Minibinder design against a dihydrodipicolinate synthase family protein

The target is a dihydrodipicolinate synthase family protein from Agromyces sp. Soil535.

Target sequence: MNTIATETGLGIVLQDYPVASRVSVTSSHVIEIVGRSDAIVAVKSEAPPTSVAISDITTATDLPVFGGLGGLGLLDELAAGSAGAMTGFSFPEVLSRVVTAWRSGGYEDARTHYIEWLPLVNFEAQPGIGIAIRKASLHLRGIFGSEAVREPGPTMTDVLWSMLRQHHRFLPTHNGRN

Starting binder: MRFNLYEEDGKRFVLQGKDIPAPMAIALADYFAREDGYSRVIKDPKTGKLFLFRPDGSVSEIENANLVDTR

Modelled complex:
Amino acid sequence: MNTIATETGLGIVLQDYPVASRVSVTSSHVIEIVGRSDAIVAVKSEAPPTSVAISDITTATDLPVFGGLGGLGLLDELAAGSAGAMTGFSFPEVLSRVVTAWRSGGYEDARTHYIEWLPLVNFEAQPGIGIAIRKASLHLRGIFGSEAVREPGPTMTDVLWSMLRQHHRFLPTHNGRN
Amino acid sequence: MRFNLYEEDGKRFVLQGKDIPAPMAIALADYFAREDGYSRVIKDPKTGKLFLFRPDGSVSEIENANLVDTR
Repeated sequence: MNTIATETGLGIVLQDYPVASRVSVTSSHVIEIVGRSDAIVAVKSEAPPTSVAISDITTATDLPVFGGLGGLGLLDELAAGSAGAMTGFSFPEVLSRVVTAWRSGGYEDARTHYIEWLPLVNFEAQPGIGIAIRKASLHLRGIFGSEAVREPGPTMTDVLWSMLRQHHRFLPTHNGRN
Repeated sequence: MRFNLYEEDGKRFVLQGKDIPAPMAIALADYFAREDGYSRVIKDPKTGKLFLFRPDGSVSEIENANLVDTR
């Protein structure tokens, strides 16, 4: 169990994290671990099917449960009782806004805010290339200043750059937020 | 609160992003460490505190790291 420093406003977050092993951790294992520790302040659940795992954990504990997996399942995970998503989506403030809309207006409000971003969420969530796309998108935003792309992993191609730039051109227009 | 975010490059950690809001820096450090297999360090510039994010998903406060702030 790993500790995140409290000076940042963070407690210990238990991650249901599949390692590069052939074994996955079940919801009942997560529930057992949470029941034994007062230091755990949240759970991040990424075991598919994520809505089922989140529903099981939120039913068994009072801790906030977060999804992941690029935010692609966010609406259904919120409906299952999640507190949001902890993911590498290149506009994480958008995911926070969707959660706020859920809390104030429920499914319909959250869906309205989320659907506008779904093309980019989906584009970034592609297996095997999502890391490169997210770094490139964060670079376009000016958040990542590094121009280096790590080798030997998959890198952006001209086709992927063209698609990413088009997604950015069609992002929702919001006053005071970007 | 804001952090600078560094990516592992050999024995060094090279600046990846500067002055990032804490929730974003933590989410990005966690995501990239787990997904690309290169550890991340975030630094609180006010206190000098360092937090290491590992590919296995573990996080710990550390005292020292070889940080490179160039490009």

All structures and changes in binding described here are computed predictions, not laboratory measurements.

The first mutant combines Q16E, A27S and L28F. Binder Q16 lies against target F144 and pairs backbones with G145, while on the binder's helix A27 grazes target T87 and L28 meets target G88, L138 and F144. The mutations leave a stronger predicted binder, now the best design so far. In a shifted pose, E16 adds a salt bridge to target K135 and F28 trades target G88 for P92. The complementary charge and the larger ring may each contribute.

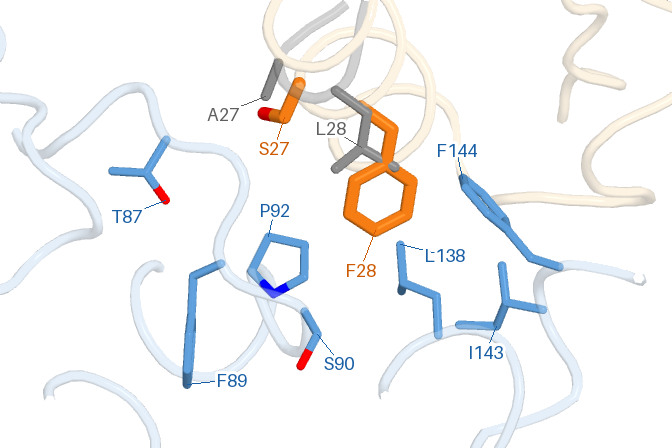
L28F and A27S near target T87, P92 and L138, with old side chains gray, new ones orange and target residues blue. The close-ups each come from a single predicted structure, whose polar contacts are dashed; the text follows the consensus of the predictions, so the two can differ.

Next come L5Q, D30A and V59I. L5, on the first strand, rests on target F144; D30 skims target K44, and V59 target A5 and T6. This set is expected to weaken the complex greatly and is dropped. The pose moves, none of the new residues holds a contact, and binder E7 loses target K135 and R150. Placing a polar group beside the target's F144 ring may unseat the strand.

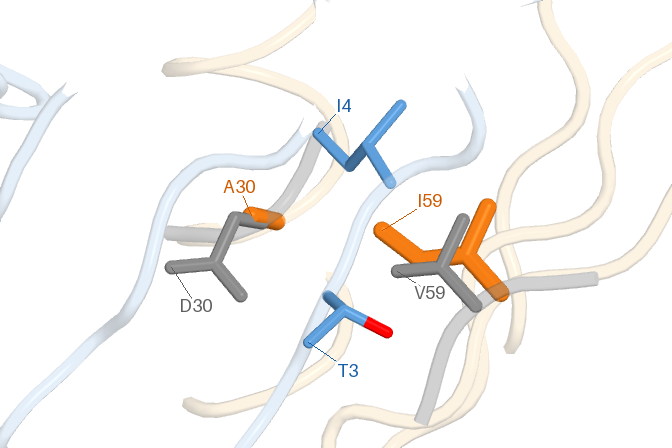
V59I and D30A near target T3 and I4, with the old binder laid onto the new pose.

F32I, Y38G and S58Y follow. Helix residue F32 nestles among target I131, K135, L138 and F144, loop residue Y38 holds target R150 and the E151 backbone, and S58 brushes target I4. Following these mutations, the modelled complex is less stable. I32 keeps only target I131 and F144, G38 hardly reaches target R150, and Y58 finds no partner. Lost aromatic packing is a likely cause.

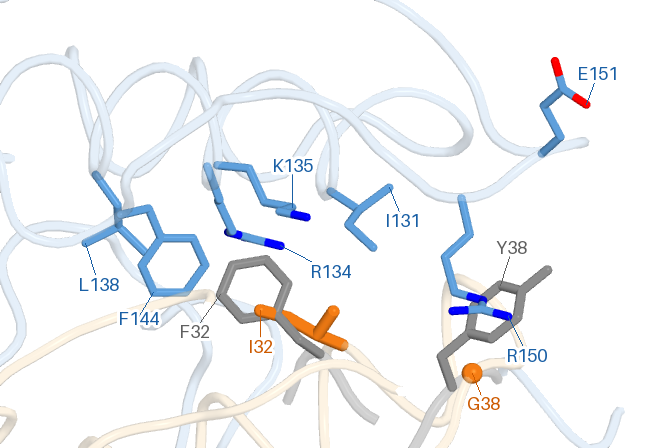
F32I and Y38G with target I131, L138, F144 and R150.

E35Y replaces a helix glutamate lying against target I131. For this binder, it is predicted to hinder binding. The tyrosine only grazes target E46 and I131, suggesting that the flexible glutamate fits here better than a rigid ring.

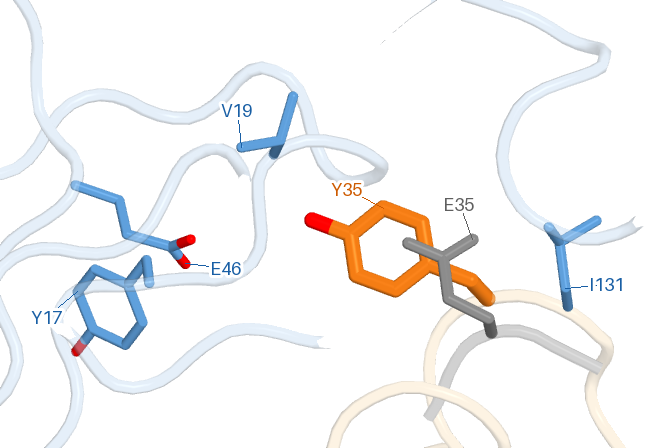
E35Y with target Y17, E46 and I131.

Another mutant carries E8L, F28Y and F32L. The E8 backbone bonds to target R150, F28 covers target P92, L138 and F144, and F32 fills the neighboring patch. The result is a weaker predicted binder. L8 keeps its bond and Y28 gains one to the target's F89 backbone, but Y28 leaves target F144 and L32 leaves target L138. Burying a hydroxyl or shrinking position 32 could be responsible.

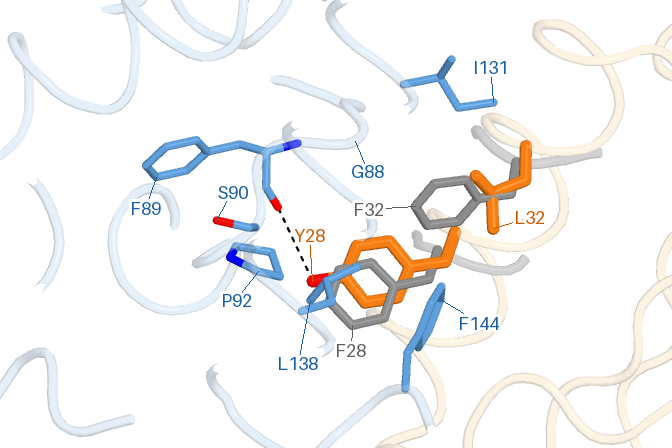
F28Y and F32L with target F89, P92, L138 and F144.

E7R, E16G and F32I alter the glutamates paired with target K135 and the ring packed beside it. They are expected to weaken the complex. The binder adopts a different pose, with R7 unengaged and G16 and I32 just reaching target L10. Swapping negative charge for positive near a lysine plausibly disfavors the original placement.

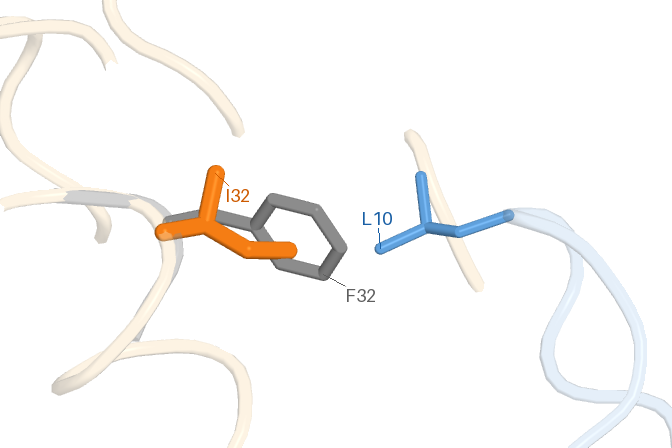
F32I near target L10, with the old binder laid onto the new pose.

L5E, E16Q and S58R change the leucine on target F144, a glutamate bridging to target K135 and a serine near target I4. Following them, the computed complex is far less stable. No reliable pose emerges, so contacts cannot explain the loss. Since the starting binder tolerates Q16, a charge at hydrophobic position 5 is a reasonable suspect.

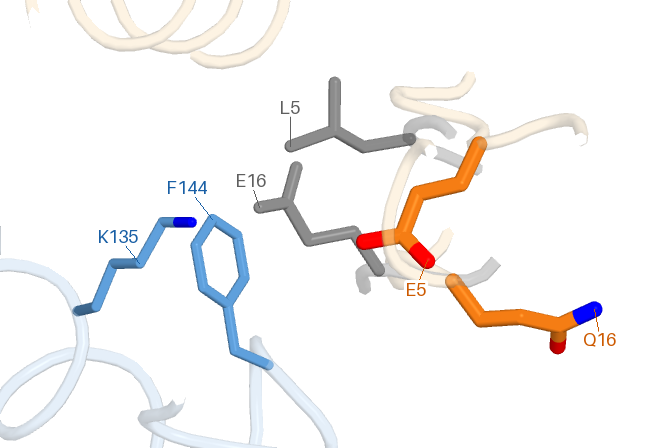
E16Q and L5E with target K135 and F144.

M24D changes a helix methionine resting on target P92. It helps predicted binding and joins the first mutant's changes in the best design so far. D24 still meets that proline, but the pose shifts: S27 gains target M86, F28 exchanges target F144 for G88, and R34 bridges to target E46. The shorter side chain may let the helix settle differently, though its own contacts do not explain the gain.

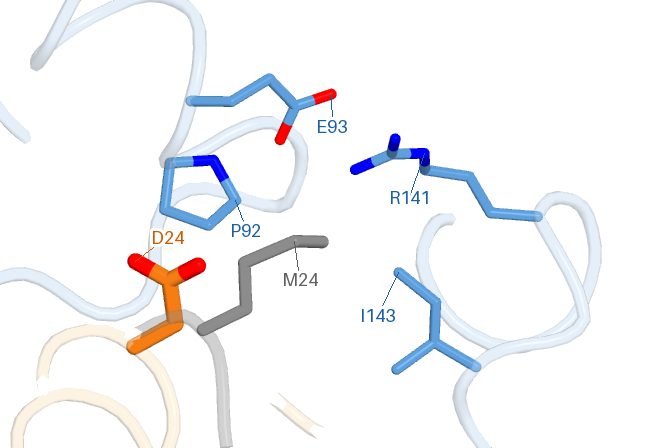
M24D with target P92, E93 and R141.

V59I now appears alone, at a fifth-strand valine that skims target T3. It leaves an about equally good predicted binder and is not kept. I59 makes no lasting contact, so its extra methyl group apparently adds little.

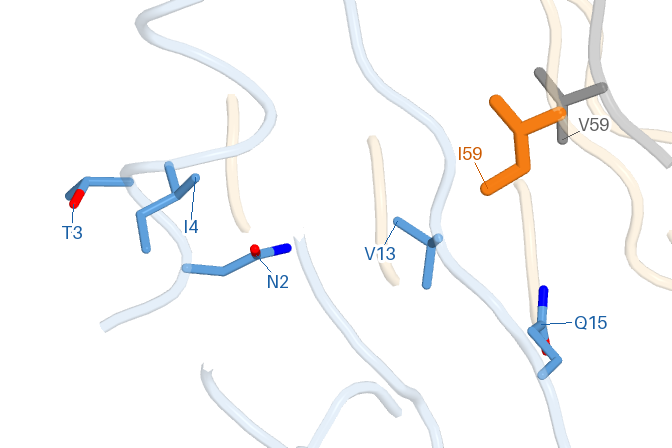
V59I with target T3, I4 and V13.

I62V trims a loop residue with no regular partner on the target. It is expected to leave the complex essentially unchanged and is set aside. V62 is likewise unengaged, as befits a position outside the interface.

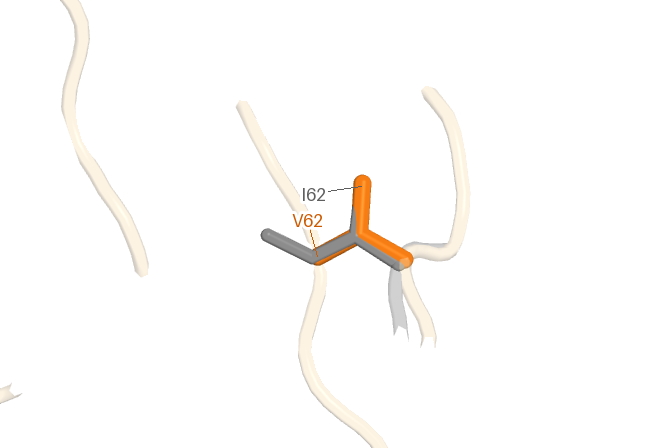
I62V, with no target residue close enough to draw.

L5I, E16Y and F51L come together. L5 and E16 both touch target F144, E16 also pairs with target K135, and F51 leans on target T8. With these mutations, the modelled complex is much less stable. I5 nearly loses target F144, Y16 replaces the salt bridge with a hydrogen bond and packing, and L51 only brushes target E7. Leucine's shape may matter at position 5, although the lost charge could also contribute.

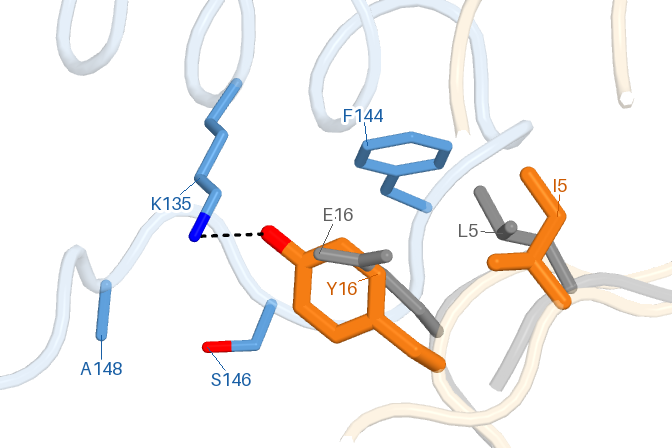
E16Y and L5I with target K135 and F144.

M1F, F3Y and E61N affect residues of which only E61 reaches the target, lightly, at its E7. The set is roughly binding-neutral in the prediction and is not retained. None of the replacements holds a contact, which probably explains the indifference.

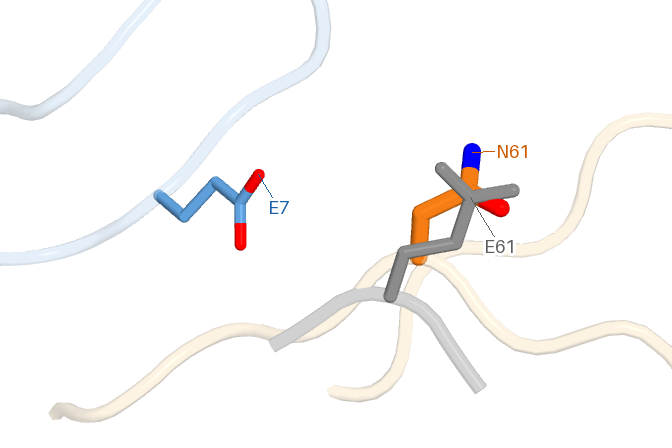
E61N with target E7.

The next mutant has D30Q, R34S and V59I. D30 bonds to target Q15 and K44; R34 meets target Y17 and E46 but sits near the like-charged K44; V59 skims target T3. The mutations give a stronger predicted binder, which becomes the best design so far. In a shifted pose, Q30 hydrogen-bonds to target Q15 and K44 and lies against M86, while S34 also bonds to target Q15. Binder G57 and I59 pair backbones with target V13 and G11, respectively. Since V59I alone changes little, the neutral helix residues may enable this strand pairing, perhaps partly by relieving repulsion.

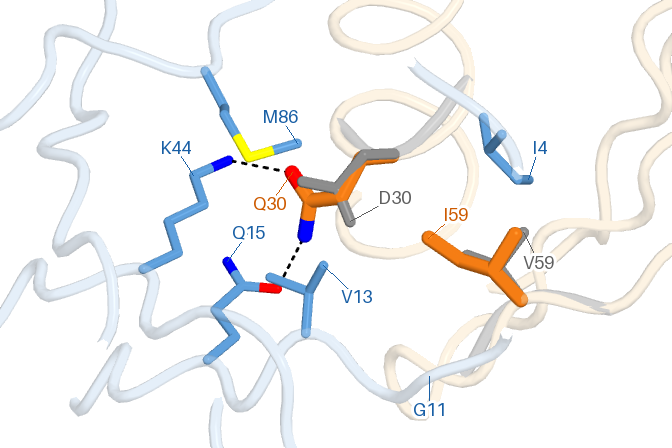
V59I and D30Q with target G11, V13, Q15 and K44, the old binder laid onto the new pose.

G57M adds a side chain to the glycine paired with target V13. It is expected to weaken the complex. M57 gives up that pairing and presses on target Q15, which loses its bonds to binder Q30 and S34. The methionine seems to crowd this polar network.

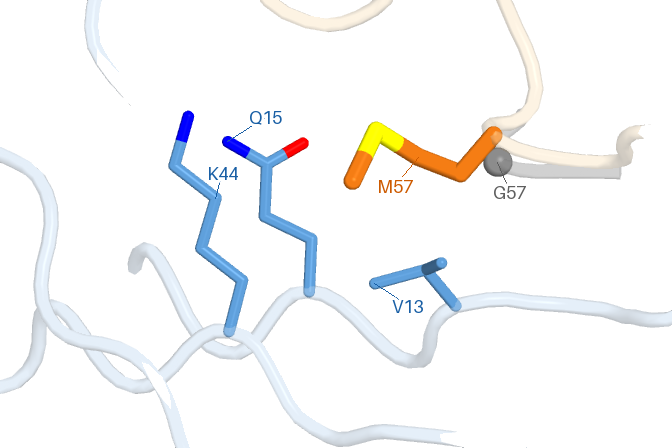
G57M with target V13, Q15 and K44.

S27L enlarges a helix serine lying against target M86. Following it, the computed complex is less stable. L27 keeps that contact, but the pose moves, F28 loses target G88, and Q30 loses its hydrogen bonds to target Q15 and K44. The added bulk probably displaces the helix.

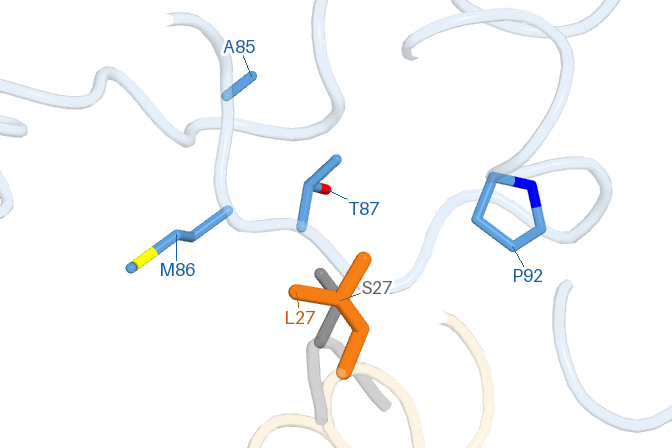
S27L with target A85, M86 and T87.

E16A, F28L and S60R alter the glutamate on target K135 and F144, the ring on target G88, P92 and L138, and a serine grazing target N2 and L10. Together they hinder predicted binding. A16 retains only its backbone bond, L28 keeps the ring's partners, R60 is unengaged, and binder L5 slips off target F144. Removing the glutamate is a plausible cause, though it is not tested alone.

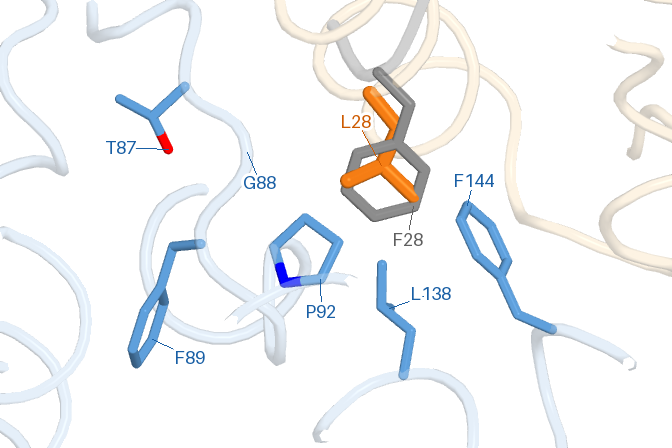
F28L with target G88, P92 and L138.

The best design overall carries Q16E, M24D, A27S, L28F, D30Q, R34S and V59I. It is predicted to bind far better than the starting binder, with a confidently modelled interface.

Final binder: MRFNLYEEDGKRFVLEGKDIPAPDAISFAQYFASEDGYSRVIKDPKTGKLFLFRPDGSISEIENANLVDTR

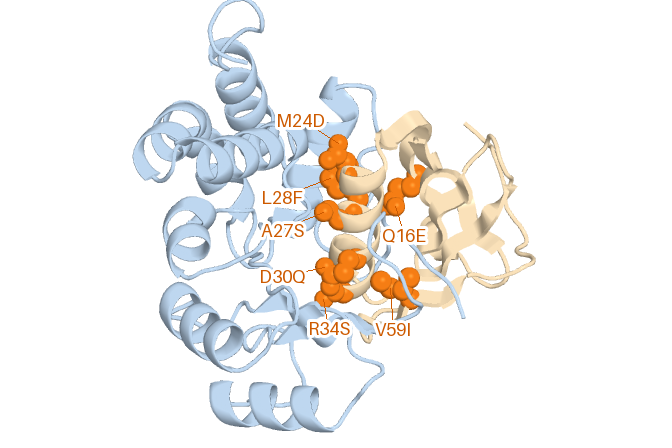
The final complex, with the target pale blue, the binder pale orange and side chains that differ from the start as orange spheres.

The predictions favor a binder that covers the target's hydrophobic surface around P92, I131, L138 and F144 with leucine at position 5 and phenylalanines at 28 and 32. Beside it, target K135 and R150 suit acidic binder residues at 7, 9 and 16 and a tyrosine at 38. Target Q15 and K44 suit neutral hydrogen-bonding side chains at binder positions 30 and 34, alongside backbone pairing from 57 and 59. These preferences rest on contacts and combined mutations, whereas single mutations directly support aspartate over methionine at 24, serine over leucine at 27, glutamate over tyrosine at 35 and glycine over methionine at 57. The predictions argue against bulk at 27 or 57 and, less directly, against replacing L5, shrinking F32 or removing the acids that face target K135.